# Minibinder design review: a bacterial metallopeptidase family protein

The target was a metallopeptidase family protein from Bacteria.

Target sequence: MARADFQEILRQALDDLPELFRQALENVAVVVEDWPPDWLLDELEIPPDETLYGFYHGVPLPERSVSLTGNLPDKISIYRGPLVEDFPDPVELRRQIRVTLLHEIGHYFGMDEEDLGRIGYE

Starting binder sequence: MEKLDETTYEKIRKLLMLAVSEGNTDFADVLTEAILERLVEKYKDDEEAAKYNADELREIHDEVMKEIEEKNQ

All structures, and the effect of every substitution on binding, were predicted by a model rather than measured.

## p.Leu39Glu + p.Lys42His

By the model, p.Leu39Glu + p.Lys42His was less likely to bind than the starting design, which remained the reference. In binder helix 2, Leu39 had grazed target Pro62, and Lys42 target Glu63 and Ser65. The variant could not be placed reliably, so repulsion between the new glutamate and target Glu63 is only a possibility.

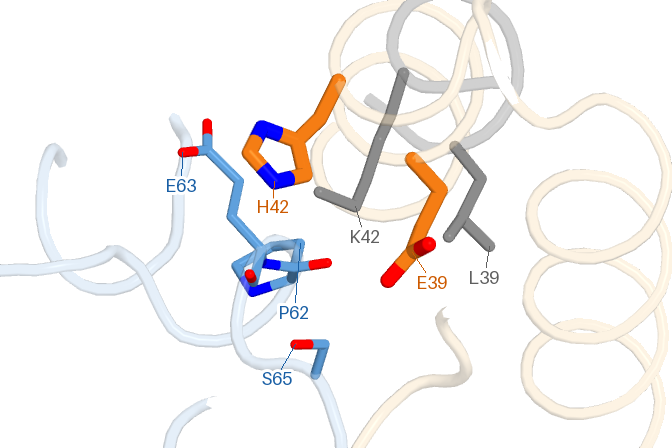
Binder p.Leu39Glu + p.Lys42His near target Pro62, Glu63 and Ser65, with old side chains gray, new ones orange and target residues blue. Only one of the repeated predictions is pictured each time, with dashes for its possible hydrogen bonds; only those that persist from model to model count as bonds in the text.

## p.Val30Met + p.Glu33Asn

The substitutions p.Val30Met + p.Glu33Asn lowered the predicted likelihood of binding and were dropped. Binder Val30, in helix 2, had rested against target Asp115, Arg118 and Ile119, while binder Glu33 formed a salt bridge with that arginine. The new arrangement was uncertain, but asparagine lacks the charge for such a bridge, and methionine may have been too long.

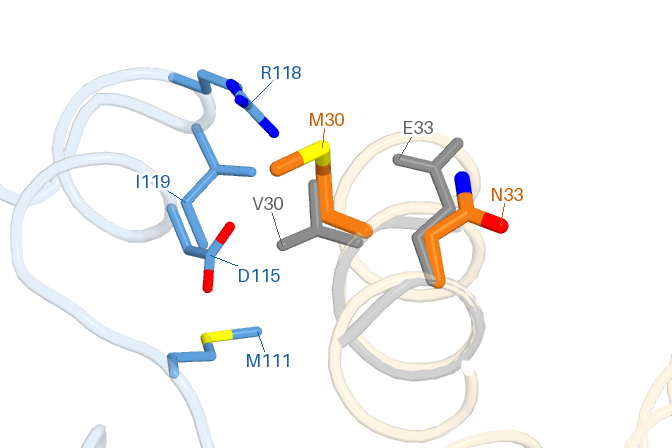
Binder p.Val30Met + p.Glu33Asn beside target Met111, Asp115, Arg118 and Ile119.

## p.Phe27Leu + p.Ala34Ser

The model judged p.Phe27Leu + p.Ala34Ser less likely to bind, leaving the reference unchanged. From binder helix 2, Phe27 had occupied a hydrophobic patch of target Leu20, Phe21, Phe109, Met111 and Ile119, and binder Ala34 had met target Met111. No dependable complex emerged; the smaller leucine plausibly filled the patch less well.

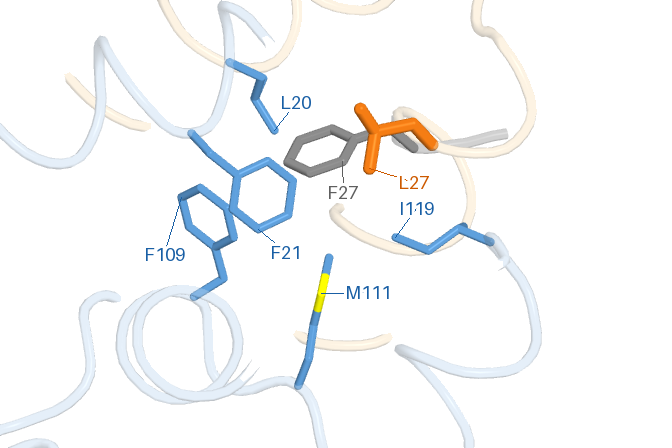
Binder p.Phe27Leu among target Leu20, Phe21, Phe109, Met111 and Ile119.

## p.Lys11Ile + p.Leu15Thr + p.Asp26Glu

With p.Lys11Ile + p.Leu15Thr + p.Asp26Glu, binding was predicted to be more likely, and this variant became the reference. In binder helix 1, Ile11 kept the contact with target Leu61 while removing a positive charge near target Arg64, perhaps relieving repulsion. Binder Thr15 retained target Phe109 and added Leu20. Binder Glu26, in helix 2, only skimmed target Arg118 and Ile119, much as aspartate had skimmed the latter. Their contributions could not be separated.

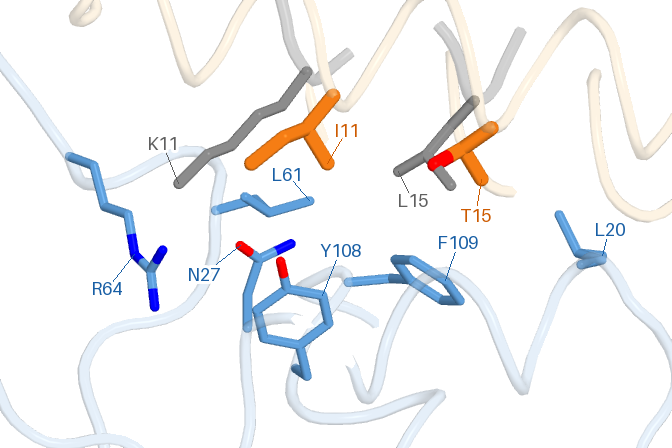
Binder p.Lys11Ile + p.Leu15Thr with target Leu20, Leu61, Arg64 and Phe109.

## p.Leu4Phe + p.Lys42Ala

Variant p.Leu4Phe + p.Lys42Ala was less likely to bind in the model and was set aside. Leu4, in the binder's N-terminal loop, had lightly touched the target's Leu61–Val66 stretch, and binder Lys42 had lain against target Glu63. Without a trustworthy placement, neither the added bulk nor the shortened side chain could be blamed.

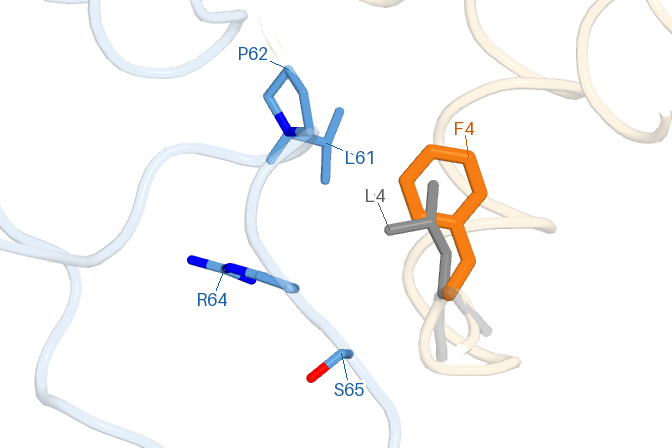
Binder p.Leu4Phe near target Leu61, Pro62, Arg64 and Ser65.

## p.Phe27Met + p.Arg38Glu

Predicted binding became far less likely with p.Phe27Met + p.Arg38Glu, so the reference stood. Binder Phe27 had filled the hydrophobic patch, while Arg38, in helix 2, had contacted target Pro62 and hydrogen-bonded to the backbone of target Gly110. The model settled on no clear binding mode, possibly because both an aromatic ring and a hydrogen-bond donor were gone.

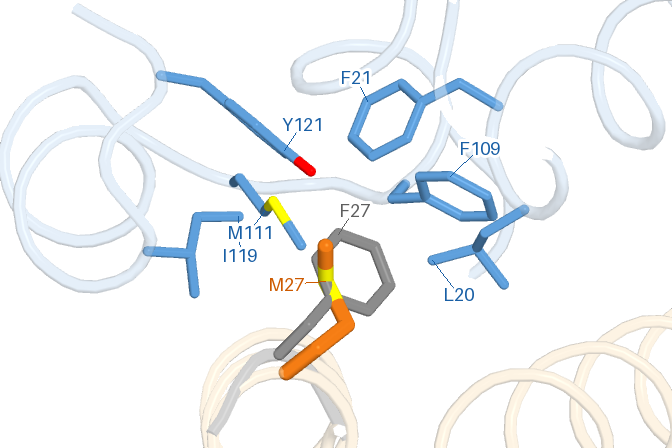
Binder p.Phe27Met among target Leu20, Phe21, Phe109, Met111, Ile119 and Tyr121.

## p.Thr8Ala + p.Glu37Lys

The pair p.Thr8Ala + p.Glu37Lys made binding more likely, by the model, and was carried forward. Glu37, in binder helix 2, had lacked a steady partner, whereas lysine formed salt bridges with target Asp112 and Asp115. Matching these acids seems the likelier explanation, since Ala8 in binder helix 1 touched target Leu61 more lightly than threonine had. Elsewhere, binder Glu2 gained a hydrogen bond to target Ser65.

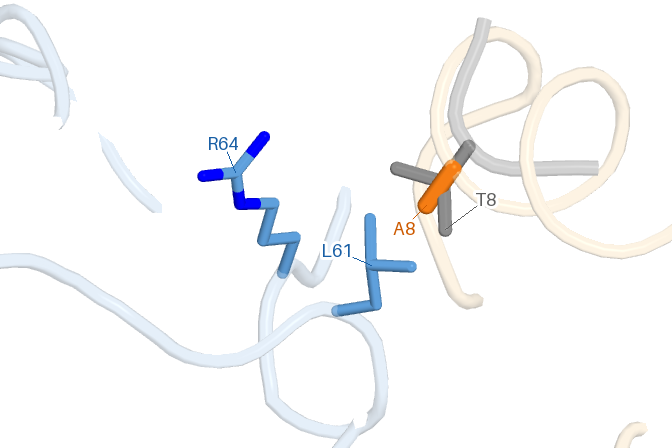
Binder p.Thr8Ala beside target Leu61 and Arg64.

## p.Ala34Ser + p.Ile60Ala

The model rated p.Ala34Ser + p.Ile60Ala more likely to bind, making it the reference. Binder Ser34 stayed against target Met111 and added a hydrogen bond to target Asp115, while binder Ala8 and Ile12 settled onto target Leu61. Position 60, in binder helix 3, had no lasting target contact before or after. Serine's acceptability here suggests that p.Phe27Leu was the liability in their earlier pairing.

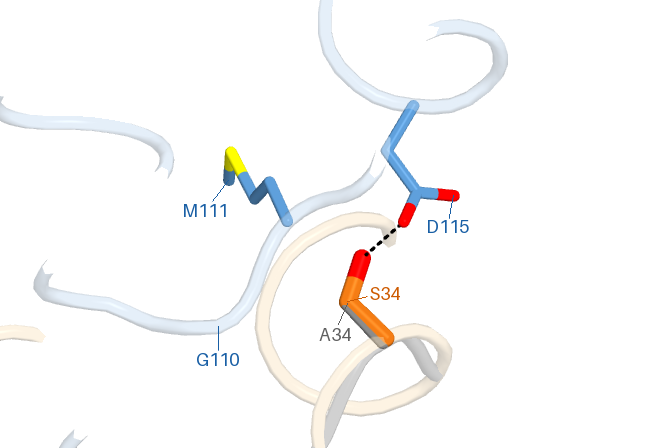
Binder p.Ala34Ser with target Gly110, Met111 and Asp115.

## p.Ile35Thr + p.Glu56Leu

Adding p.Ile35Thr + p.Glu56Leu raised the modelled likelihood of binding, and both were kept. Thr35, in binder helix 2, met target Pro62 as isoleucine had; position 56, in binder helix 3, remained without a steady partner. Binder Glu26 and Val30 gained contacts with target Ile119 and Met111, respectively, but binder Ser34 lost its hydrogen bond. These shifts offered no clear explanation.

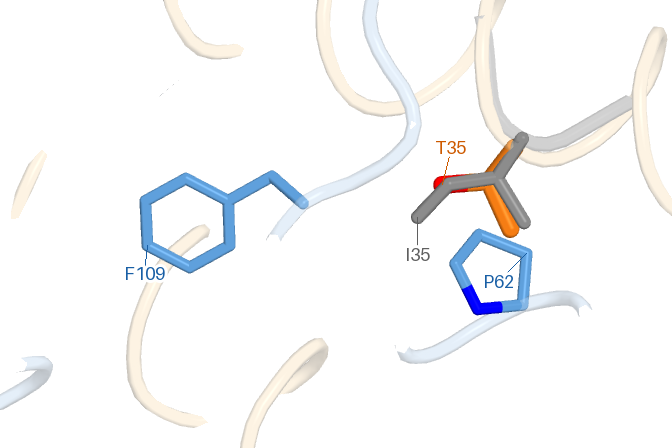
Binder p.Ile35Thr near target Pro62 and Phe109.

## p.Lys37Arg + p.Arg38Ala + p.Tyr43Phe

Variant p.Lys37Arg + p.Arg38Ala + p.Tyr43Phe was computed to be less likely to bind and was discarded. Binder Arg37 preserved the aspartate salt bridges, and Phe43, also in helix 2, lost only a glancing contact with target Ser65. Binder Ala38 still reached target Pro62 but surrendered the salt bridge to target Glu63 and the Gly110 backbone hydrogen bond, making it the likeliest cause.

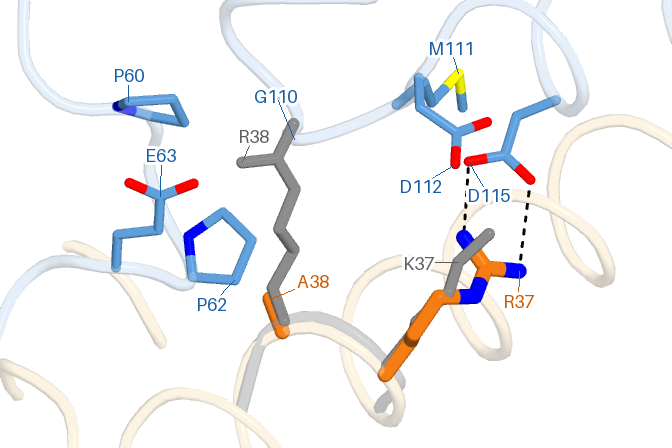
Binder p.Lys37Arg + p.Arg38Ala with target Pro62, Glu63, Gly110, Asp112 and Asp115.

## p.Leu18Ile + p.Lys37Glu

With p.Leu18Ile + p.Lys37Glu, the model found binding less likely, and the reference held. Ile18, in binder helix 1, kept target Leu20 but lost Gln23. Binder Glu37 replaced the salt bridges with a negative charge close to target Asp115, consistent with a preference for positive charge here.

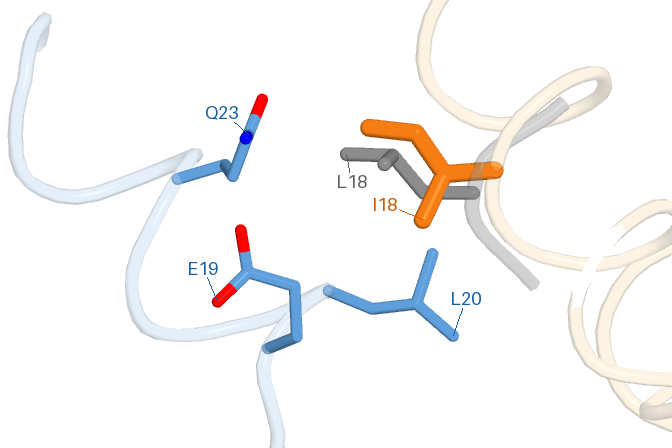
Binder p.Leu18Ile beside target Glu19, Leu20 and Gln23.

## p.Glu26Asp + p.Ser34Glu

The combination p.Glu26Asp + p.Ser34Glu was far less likely to bind, by the model, and was not retained. The shorter binder Asp26 scarcely reached target Ile119. Binder Glu34 pressed against target Asp115 instead of Met111, and binder Lys37 lost its salt bridges. A larger, acidic side chain probably disturbed the neighbouring charge pairing.

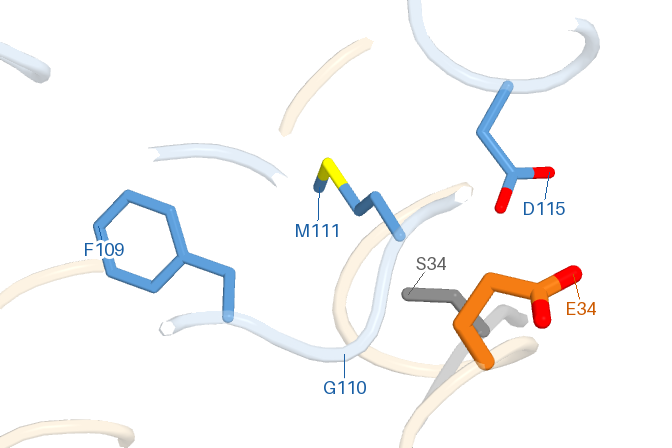
Binder p.Ser34Glu near target Phe109, Gly110, Met111 and Asp115.

## p.Glu2Ser + p.Arg38His

The predicted chance of binding fell with p.Glu2Ser + p.Arg38His, and neither was kept. Binder His38 retained the bond to target Gly110 and traded the salt bridge with target Glu63 for a hydrogen bond. In the binder's loop, Ser2 lost glutamate's hydrogen bonds to target Ser65 and Ser67. Backbone pairing of binder Lys3 and Asp5 with target Val66 and Arg64 also vanished, so a loosened N-terminus may have been responsible.

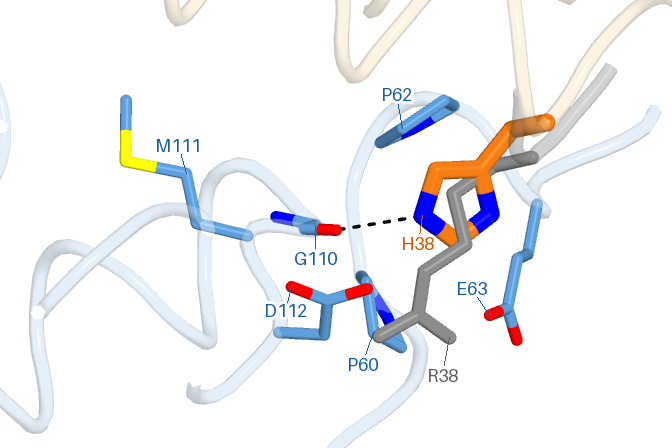
Binder p.Arg38His beside target Pro62, Glu63 and Gly110.

## p.Met17Tyr + p.Arg38Asn

Variant p.Met17Tyr + p.Arg38Asn was more likely to bind, according to the model, and replaced the reference. Binder Asn38 kept target Pro62 and the Gly110 backbone bond without bridging to target Glu63, suggesting that a compact, neutral donor sufficed. Neither residue at position 17, in binder helix 1, steadily touched the target, though binder Glu22 gained a hydrogen bond to target Leu20's backbone. Either substitution could have contributed.

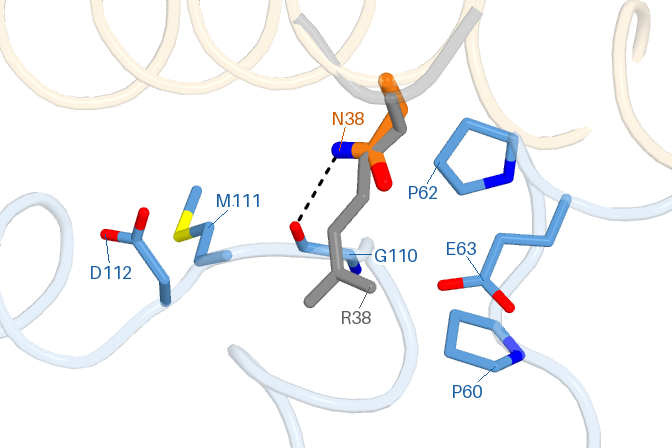
Binder p.Arg38Asn beside target Pro62, Glu63 and Gly110.

## p.Ala8Leu + p.Asn38Lys

The model considered p.Ala8Leu + p.Asn38Lys far less likely to bind, so the reference stayed. Binder Lys38 restored a salt bridge to target Glu63 but lost the bond to target Gly110. The bulkier binder Leu8 met target Leu61 and Pro62 rather than Leu61 and Arg64, and binder Glu2 and Lys3 lost their hydrogen bonds to the target. Either set of losses could have mattered.

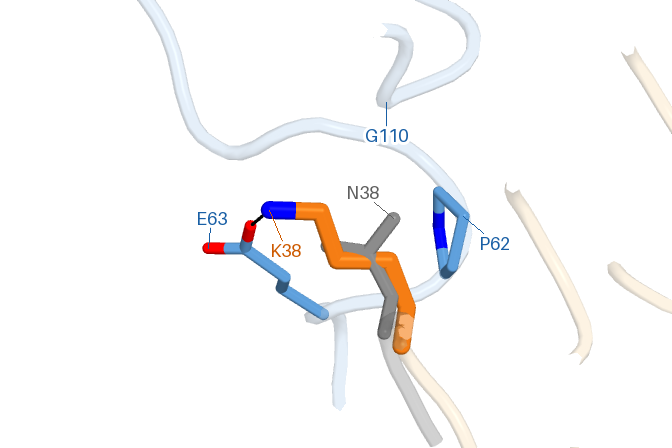
Binder p.Asn38Lys beside target Pro62, Glu63 and Gly110.

## p.Thr35Arg + p.Leu39Phe

Introducing p.Thr35Arg + p.Leu39Phe made predicted binding far less likely, and the pair was dropped. Binder Arg35 leaned on target Pro62, where threonine had only brushed target Pro62 and Phe109. Binder Phe39, like leucine, hardly met that proline, and binder Asp5 lost contact with target Ser65. These modest changes did not explain so large a decline.

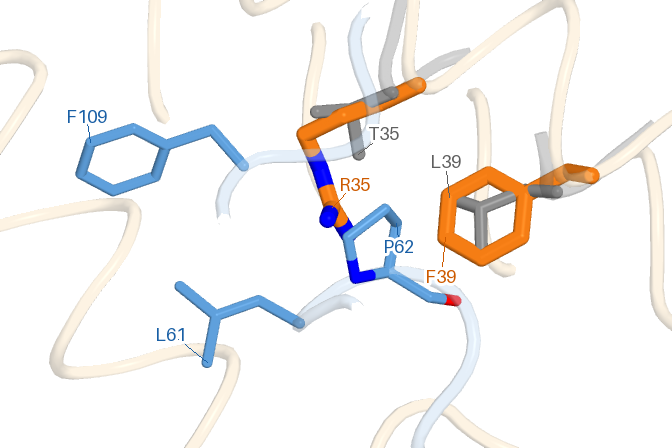
Binder p.Thr35Arg + p.Leu39Phe near target Leu61, Pro62 and Phe109.

## The final design

The best design was the reference established by p.Met17Tyr + p.Arg38Asn, which the model found far more likely to bind than the start. It carried p.Thr8Ala + p.Lys11Ile + p.Leu15Thr + p.Met17Tyr + p.Asp26Glu + p.Ala34Ser + p.Ile35Thr + p.Glu37Lys + p.Arg38Asn + p.Glu56Leu + p.Ile60Ala, and its interface was confidently predicted.

Final binder sequence: MEKLDETAYEIIRKTLYLAVSEGNTEFADVLTESTLKNLVEKYKDDEEAAKYNADLLREAHDEVMKEIEEKNQ

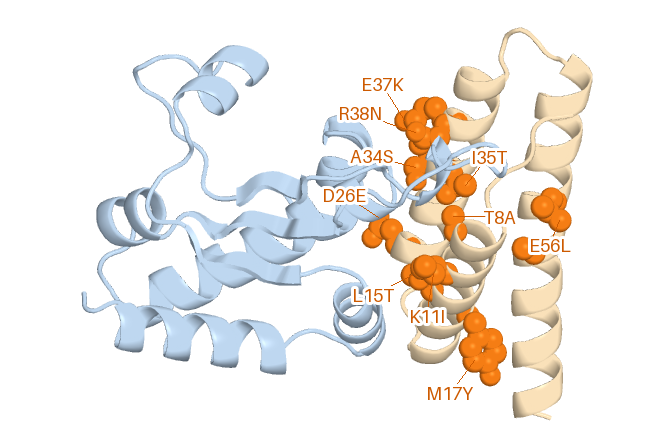
The final complex, with the target pale blue, the binder pale orange and side chains that differ from the start as orange spheres.

## What the predictions favored

Because substitutions always came in groups, preferences at single positions remain inferences.

On the target's hydrophobic patch around Leu20, Phe109, Met111 and Ile119, the predictions favored an aromatic binder Phe27, supported by nonpolar Leu18, Val30 and Leu31. Target Leu61 suited binder Ile11 and Ile12 alongside a small Ala8.

Around these, the predictions favored complementary charges: binder Glu33 opposite target Arg118, and binder Lys37 opposite target Asp112 and Asp115, with a small, neutral residue at binder position 34. At binder position 38, a donor to target Gly110's backbone, such as asparagine, appeared more useful than a salt bridge to target Glu63. The binder's N-terminal loop fared best with Glu2 retained and its backbone paired with target Arg64 and Val66.

The predictions argued against replacing binder Phe27, placing acids at binder positions 34, 37 or 38, and adding bulk at binder positions 4, 8, 30, 35 or 39.